A small protein with an acidic surface and a glycine- and cysteine-rich loop poses an awkward chemical problem: a binder must accommodate charges, exposed backbone and scattered nonpolar side chains within one compact site. The target here is a ferredoxin from an unclassified Bacteroidota bacterium, and the binder is an antibody Fv. All structures and changes in binding come from computation, not experiment.

Target: MVRIIFQRAKCIGCGSCVEVAPDRWKMNNLDGKSILIDAKGKKGFFTIELTDDEYQENKEAESICPMHIIRVEKY

Starting Fv: VH: EVQLVESGGGLVRPGRSLRLSCTVSGFTASYDVISWVRQAPGKGLEWISFITNKRRGGTKEYAASVKGRFTISRDDSKNIAYLQMNSLKTEDTAVYYCTRGSGSIGPSGRYHFMYVWGQGTTVTVSS VL: DIQMTQSPSSLSASVGDRVTITCRTSQDVSNYVAWYQQKPGKAPKLLIFDAEVLFTGVPSRFSGSGSGTVFTLTISSLQPEDFAAYYCQQYYDDTGTFGQGTRLEIK

Modelled complex:
């Protein structure tokens, strides 16, 4: 199982995560920040739990994010 | 980690041309914006131009002070951006910074703040 | 064009002081304001974007506030390394206008 945690309030909107993990990330055209698809949000943090299929793509998104606001962990 | 290195500055006579280069290390994202910002000696920052990522249309904009004389371009496959400066004037004397920015091209406009700055390259336009 | 006017143009302050720099815009720019620090002989560095969000690695003594036409940058307890020029920038339209700068000197 994989958990992704995204602190959206600090997103600069570069779209790096969308480039490397397009199945899980998209851009919101209204505020120019990334959306973690299907995540549940609380106080600016967005979280989703997934099967291991998406681990590698999202681990790349974690590493490429210039704000270091994406965390991908196995549990 | 993203880094920018400018090159191509120097001393030129008015009316001549220079081409600045900006080498960008790191992954090129679809929403990245490359901008040039200059700073005349003892003066503040002046935005010059931006170019959006090719996947977002490669949209270009210029400050009125350089429009028609300067041309921005980028080659995302090589991670290089360029500023072609033609018909240079003494007023163009400045340190030229290449910047990498990000921001929404949303309903209100196409501009960006700059979260990565190069160290700058100096252009001196003098008789 | 959106004009950005900073105040003061320069100031001197002591280590530990609270410093506030104001940026006024000629029209409503929502929260699309960034703040930059530039030390002598160096390139600018981003401090704050979207009026109040700290960029990664920026000390928490820096804060931003404002919306619309008036924005402030505050340093809550001035440190010796904060001697620098400070610039606001709007990114509401495609001109990307900067304020004229504020020079902060440490006594």
């Amino acid at each position: 199982m994989v958990r992704i945690i995204f602190q959206r309030a600090k997103c600069i909107g570069c779209g790096s995560c969308v480039e490397v993990a397009p199945d899980r990330w998209k851009m919101n055209n209204l505020d120019g920040k990334s959306i973690l698809i299907d995540a549940k949000g609380k106080k600016g943090f967005f979280t989703i739990e997934l099967t291991d299929d998406e681990y590698q793509e999202n681990k790349e998104a974690e590493s490429i994010c210039p704000m270091h606001i994406i965390r991908v962990e196995k549990y | 980690e993203v880094q920018l290195v400018e090159s191509g500055g120097g001393l030129v006579r008015p009316g001549r041309s220079l081409r600045l280069s900006c080498t960008v290390s790191g992954f090129t994202a679809s929403y990245d914006v490359i901008s040039w910002v200059r700073q005349a000696p003892g003066k503040g920052l002046e935005w010059i131009s931006f170019i959006t990522n090719k996947r977002r249309g490669g949209t270009k904009e210029y400050a009125a002070s350089v429009k028609g004389r300067f041309t921005i371009s980028r080659d995302d496959s090589k991670n290089i951006a360029y500023l072609q400066m033609n018909s240079l004037k003494t007023e163009d004397t400045a340190v030229y910074y290449c910047t990498r920015g990000s921001g929404s091209i949303g309903p209100s406009g196409r501009y960006h703040f700059m979260y990565v700055w190069g160290q700058g390259t100096t252009v001196t336009v003098s008789s | 064009d959106i004009q950005m006017t900073q105040s003061p143009s320069s100031l001197s302050a002591s280590v530990g002081d609270r410093v506030t720099i104001t940026c006024r815009t000629s029209q409503d720019v929502s929260n699309y304001v960034a703040w930059y620090q530039q030390k002598p002989g160096k390139a600018p560095k981003l401090l704050i974007f979207d009026a109040e969000v700290l960029f990664t690695g920026v000390p928490s003594r820096f804060s931003g506030s404002g919306s619309g036409t008036v924005f402030t940058l505050t340093i809550s307890s001035l440190q010796p390394e904060d001697f620098a020029a400070y610039y606001c920038q709007q990114y509401y339209d495609d001109t990307g206008t900067f304020g004229q700068g504020t020079r902060l000197e440490i006594k």

Numbering is sequential along each chain. Binder residues are marked VH or VL, and unmarked residues belong to the target. Each design is made from, and compared with, the best so far, called the template.

Design 1 is VH D32->L/VH S102->H/VL D50->G. VH D32 grazes C14, VH S102 hydrogen-bonds to the backbone of I12, G13 and C14, and VL D50 forms a salt bridge with K33. Predicted affinity is far lower, and no reliable pose emerges. Histidine may crowd the loop, and glycine cannot pair with lysine, but the effects cannot be separated.

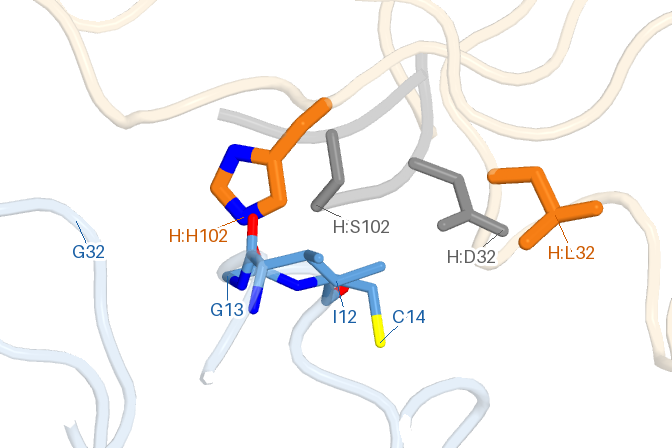
VH S102->H and VH D32->L overlaid on the template's pose near I12, G13 and C14, with old side chains gray, new ones orange and target residues blue. Throughout, dashed lines are the polar contacts of just the one model drawn; a bond that most other predictions lack is treated as absent in the text.

In design 2, VH Y31->F/VH R55->M, the swaps replace a CDR-H1 tyrosine lying against C14, G15 and M27 and a CDR-H2 arginine paired with E19. The combination is predicted to be neutral, and the template stays. Phenylalanine meets G15, V18 and M27, while methionine finds no lasting partner. The hydroxyl and salt bridge seem dispensable here, unless the swaps offset each other.

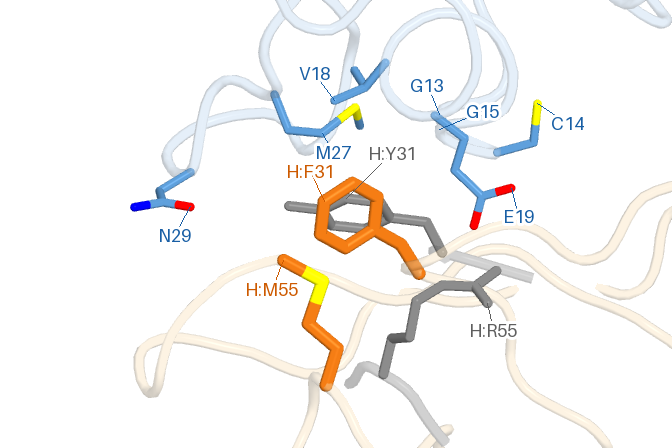
VH Y31->F and VH R55->M beside G15, V18, E19 and M27.

Design 3, VH Y31->R/VH F113->H/VL F55->H, replaces the same tyrosine and the phenylalanines touching I12 and M67, respectively. It ranks far lower, with no dependable pose. More polar side chains probably suit these nonpolar contacts poorly.

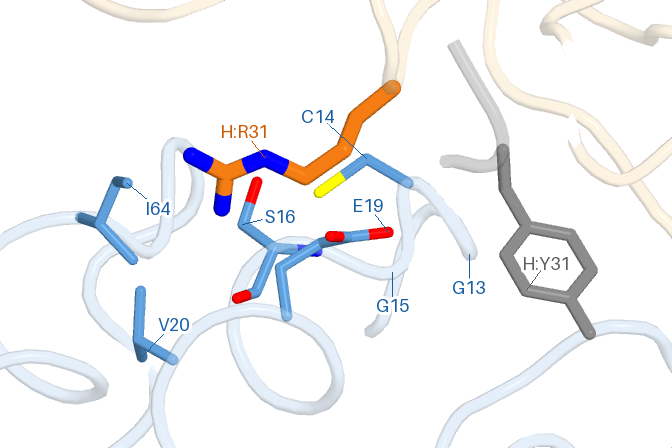
VH Y31->R overlaid on the template's pose near C14, G15 and E19.

Design 4 is VH Y31->D/VH S102->T/VH Y115->A, altering the ring near M27, the serine bonded to the I12–C14 backbone and a CDR-H3 ring against I12. Predicted affinity falls steeply, and the complex cannot be placed with confidence. Losing both rings may matter, as may threonine's extra methyl group.

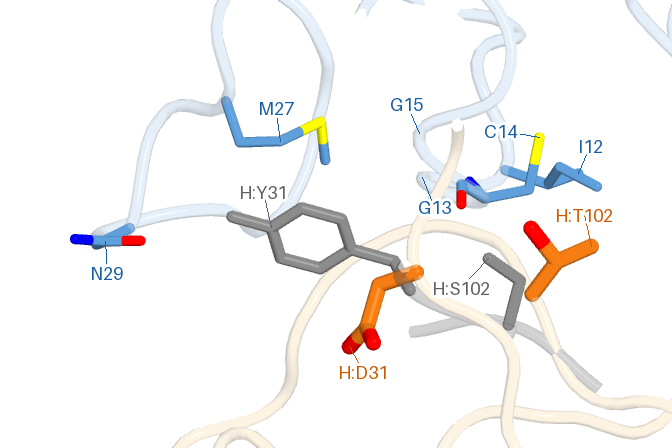
VH Y31->D and VH S102->T overlaid on the template's pose near I12, G13, C14 and M27.

Design 5 makes the CDR-H3 swaps VH Y111->R/VH F113->I. The tyrosine has no steady partner, and the phenylalanine touches I12. Predicted affinity rises, and this becomes the template. Arginine hydrogen-bonds to the backbone of D31 and G32, isoleucine keeps the I12 contact, and VH S104 gains a bond to the G32 backbone, although VL T56 loses its packing with M67. A long hydrogen-bond donor plausibly suits these exposed carbonyls.

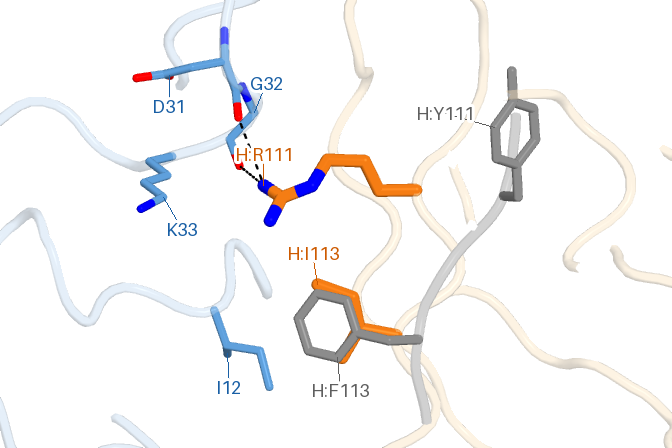
VH Y111->R and VH F113->I with I12, D31, G32 and K33.

Design 6, VH Y115->D/VL T56->I, changes a ring now resting on I12 and P66 and a threonine skimming P66, M67 and H68. The pair is predicted to be strongly deleterious and gives no trustworthy pose. A carboxylate facing nonpolar side chains is a likely cause.

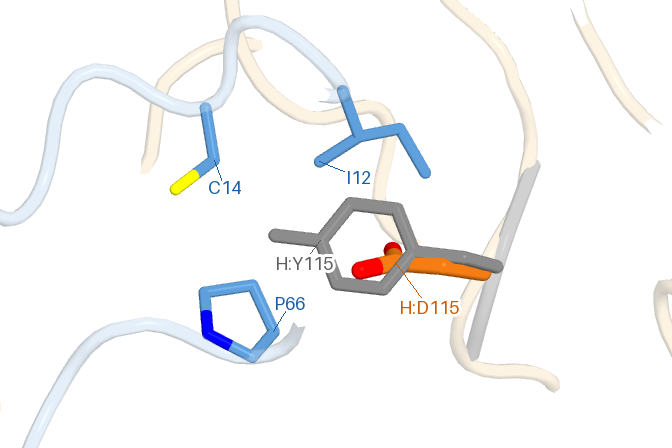
VH Y115->D overlaid on the template's pose beside I12, C14 and P66.

Design 7, VH D32->S/VH I105->M/VL L54->A, alters residues that only brush the target, at C14, the N29–G32 stretch and M67, respectively. It ranks higher and becomes the template. None of the new side chains makes a firm contact. Instead, VH Y31 settles on E19 and V20 as VH F27 withdraws from them, and VH N53 hydrogen-bonds to E19. The predicted gain may therefore come from rearranging neighbors.

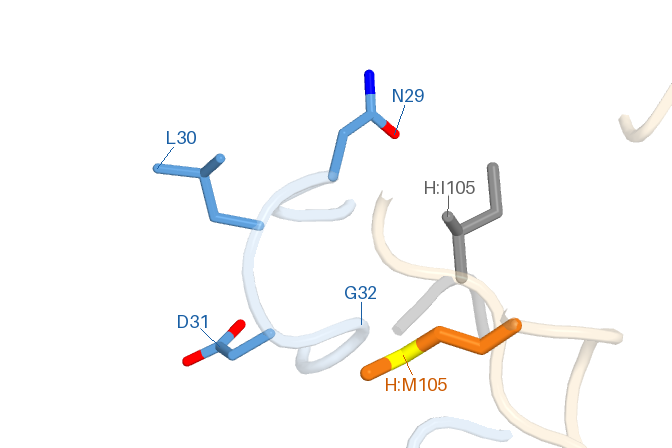
VH I105->M beside N29, L30, D31 and G32.

In design 8, VL D50->N/VL F55->N, amides replace the partner of K33 and a ring touching I12 and M67. Predicted affinity is much lower, with no reliable pose. Asparagine supplies neither the charge nor the broad nonpolar face, and either loss could be responsible.

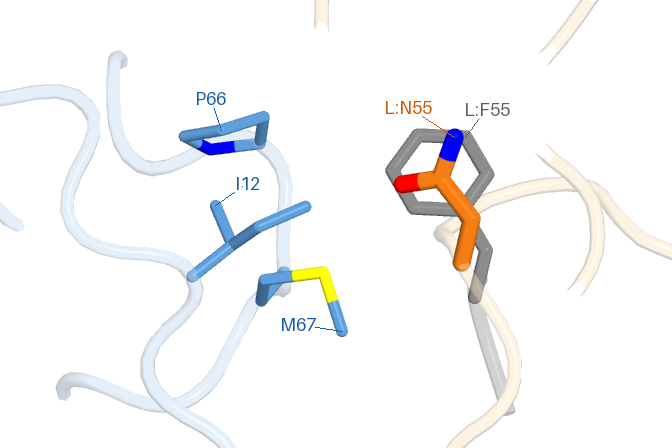
VL F55->N with I12, P66 and M67.

Design 9 is VH Y115->D alone, where the tyrosine covers I12, C14 and P66. It ranks far lower, and the pose is again uncertain. This swap is thus sufficient for a large predicted loss, probably because it trades close packing for a charge in a nonpolar patch.

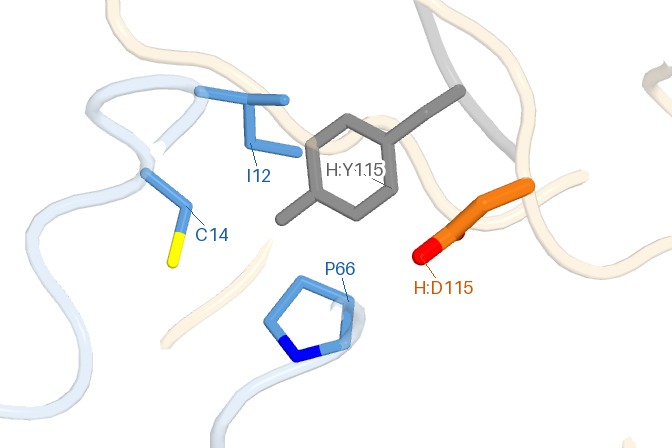
VH Y115->D with I12, C14 and P66.

Design 10, VH Y31->N/VH N53->R/VH R55->S, changes the group around E19. The tyrosine lies on E19, V20 and I64, the asparagine hydrogen-bonds to E19, and the arginine pairs with E19 while touching V18. Predicted affinity falls. In a shifted pose, VH N31 bonds to E19, VH R53 bonds to the G13 backbone, and VH S55 has no steady partner. The new hydrogen bonds apparently do not repay the lost packing and salt bridge.

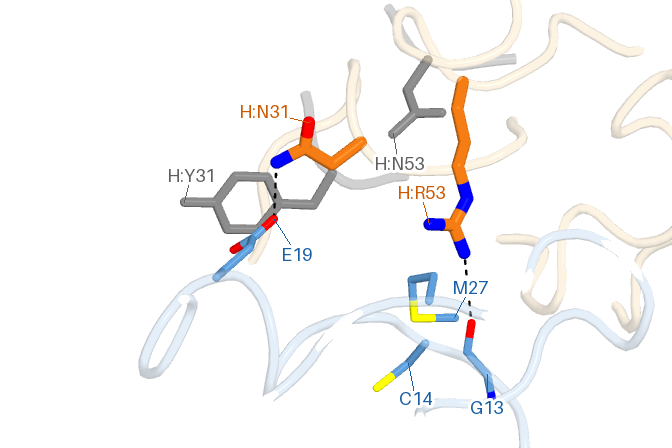
VH Y31->N and VH N53->R near G13, C14 and E19, with the template overlaid on the new pose.

Design 11 is VH R111->S/VL D50->S. The arginine bonds to the backbone of I12 and D31 and lies along G32 and K33, while the aspartate pairs with K33. The result is predicted to be strongly deleterious. Neither serine holds a contact, presumably for lack of reach and charge.

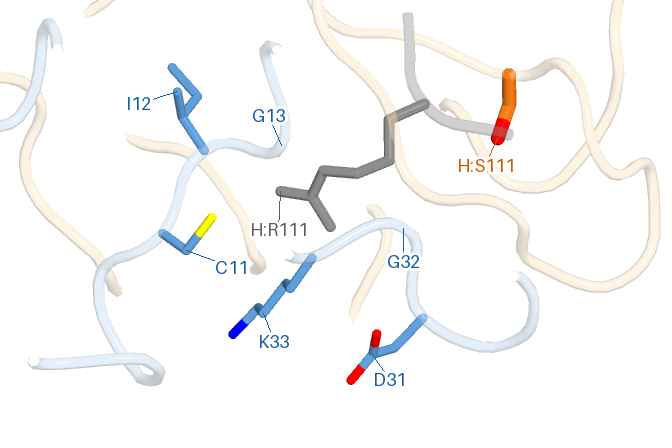
VH R111->S with I12, D31, G32 and K33.

Design 12, VH Y31->E/VH R111->H, replaces the ring on E19, V20 and I64 and the same backbone-binding arginine. Predicted affinity falls sharply. The pose shifts, histidine makes no steady contact, and VH N53 loses its bond to E19. The new glutamate sits against E19, where like charges probably repel.

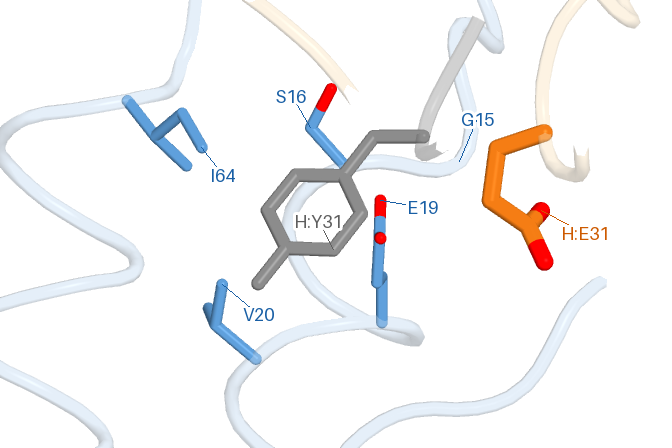
VH Y31->E beside E19, V20 and I64.

Design 13 is VH M105->P/VH S108->G/VH I113->F. Of the old residues, only the isoleucine has a steady contact, with I12. The design ranks much lower. Proline packs along N29–G32, glycine remains unengaged, and phenylalanine still meets I12, while VH R56 loses its bond to the C14 backbone. These contacts do not readily explain so large a drop, though proline and glycine could change the loop's preferred shape.

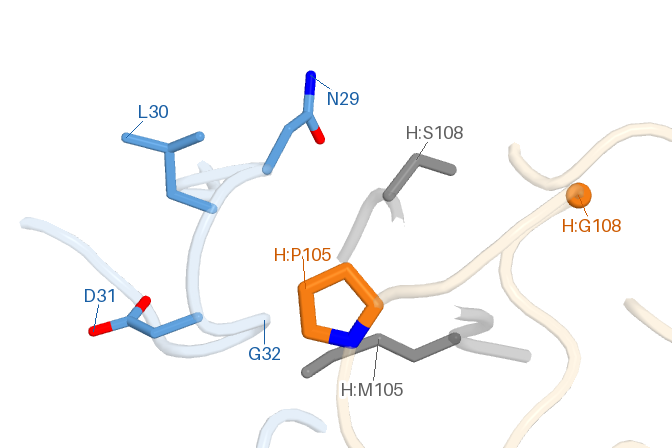
VH M105->P and VH S108->G with N29, L30, D31 and G32.

Design 14, VH S102->G/VH I113->F/VL V53->I, changes residues resting on G13, I12 and K10, respectively. Predicted affinity is far lower. The I12 and K10 contacts persist, but glycine only skims the loop, and VH R111 loses its backbone hydrogen bonds. The missing serine or the bulkier ring may unsettle that arginine.

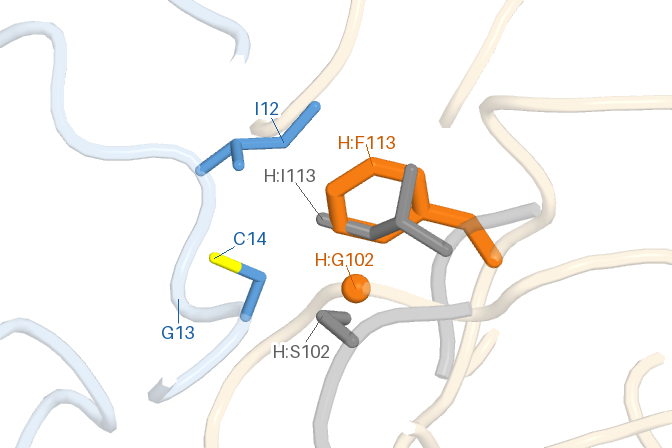
VH S102->G and VH I113->F with I12, G13 and C14.

Design 15 makes one swap, VH R100->Q, at a CDR-H3 arginine that hydrogen-bonds to S16. It is predicted to be beneficial and gives the new template. Glutamine has no steady target contact, but VH F27 gains packing on I64. The arginine's bond may have been worth less than the cost of accommodating its bulk and charge.

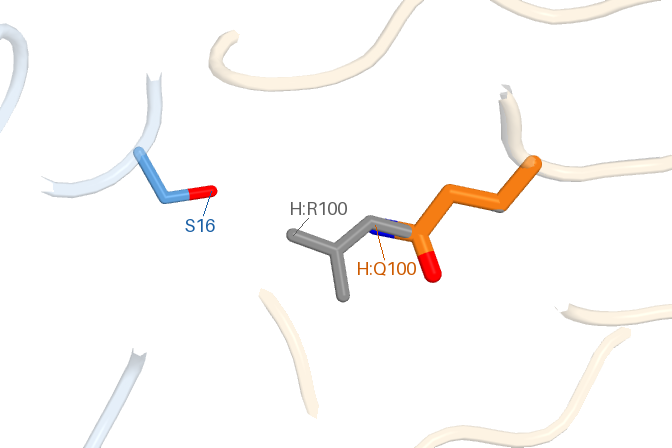
VH R100->Q beside S16.

Design 16 is VH G106->N/VL V53->I/VL T56->F. The glycine grazes N29, the valine touches K10, and the threonine bonds to the P66 backbone and touches H68. Predicted affinity is higher, and all three swaps enter the template. Phenylalanine covers M67 and H68, isoleucine keeps K10, and asparagine lightly meets N29–G32, while VH S104 gains bonds to the backbone of G13 and G32. Both the added ring and the better-seated CDR-H3 could contribute.

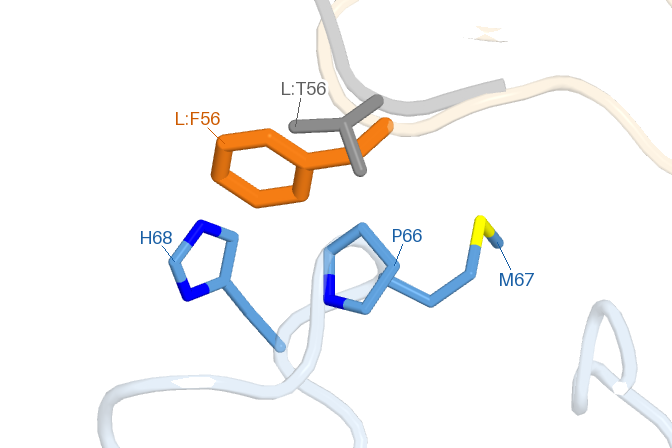
VL T56->F with P66, M67 and H68.

Design 17, VH F27->S/VH Y31->R/VH R111->D, replaces a ring on I64, the ring on E19, V20 and I64, and the arginine that bonds to the I12 backbone and touches G32. It ranks far lower. Serine hardly reaches I64, VH R31 keeps only E19, and aspartate finds no partner. Lost nonpolar packing and an acid that cannot donate hydrogen bonds to carbonyls are plausible causes.

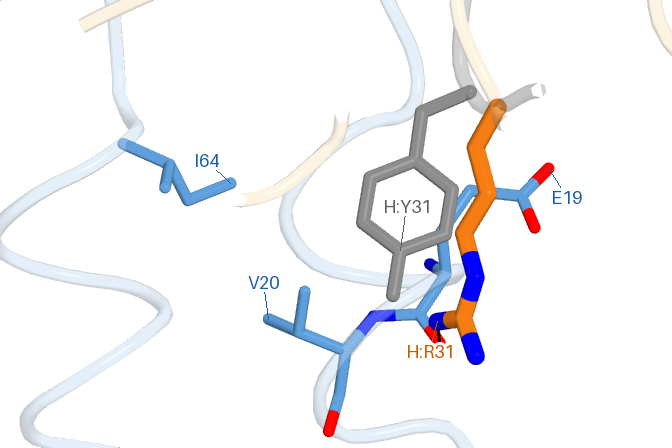
VH Y31->R with E19, V20 and I64.

The best overall is design 16, which carries the swaps from designs 5, 7 and 15 along with its own. Its predicted affinity is far higher than that of the starting Fv, and its interface is modelled with confidence.

Final Fv: VH: EVQLVESGGGLVRPGRSLRLSCTVSGFTASYSVISWVRQAPGKGLEWISFITNKRRGGTKEYAASVKGRFTISRDDSKNIAYLQMNSLKTEDTAVYYCTQGSGSMNPSGRRHIMYVWGQGTTVTVSS VL: DIQMTQSPSSLSASVGDRVTITCRTSQDVSNYVAWYQQKPGKAPKLLIFDAEIAFFGVPSRFSGSGSGTVFTLTISSLQPEDFAAYYCQQYYDDTGTFGQGTRLEIK

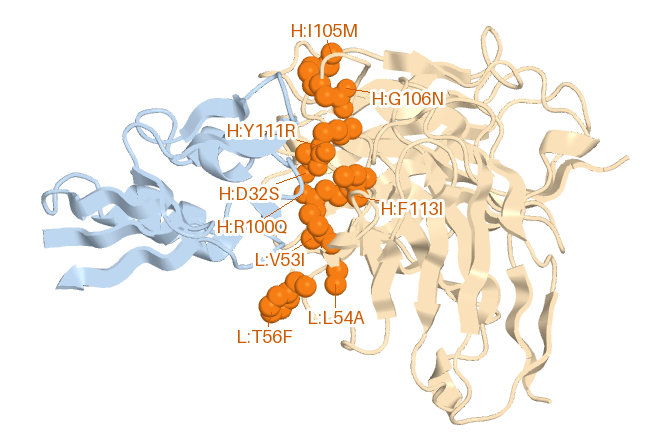
The final complex, with the target pale blue, the binder pale orange and side chains that differ from the start as orange spheres.

The predictions favor nonpolar cover over I12, P66 and M67, supplied by VH Y115, VH I113, VL F49 and VL F55, with VL F56 extending it to H68. They also favor a ring at VH 31, facing V20 and I64 alongside VH F27. The exposed backbone at I12–C14 and G32 suits hydrogen-bond donors: small serines at VH 102 and 104, and long arginines at VH 56 and 111. At VH 100, glutamine is preferred to arginine despite the lost contact. VL D50 complements K33, and VH N53 and VH R55 meet E19, although a design without the VH R55 salt bridge is predicted to be neutral.

The clearest thing to avoid is aspartate at VH 115. The predictions also disfavor polar or charged replacements for the rings at VH 31 and VL 55, shorter side chains at VH 111, and loss of VH S102 or VL D50, though these changes appear only in combination with other swaps.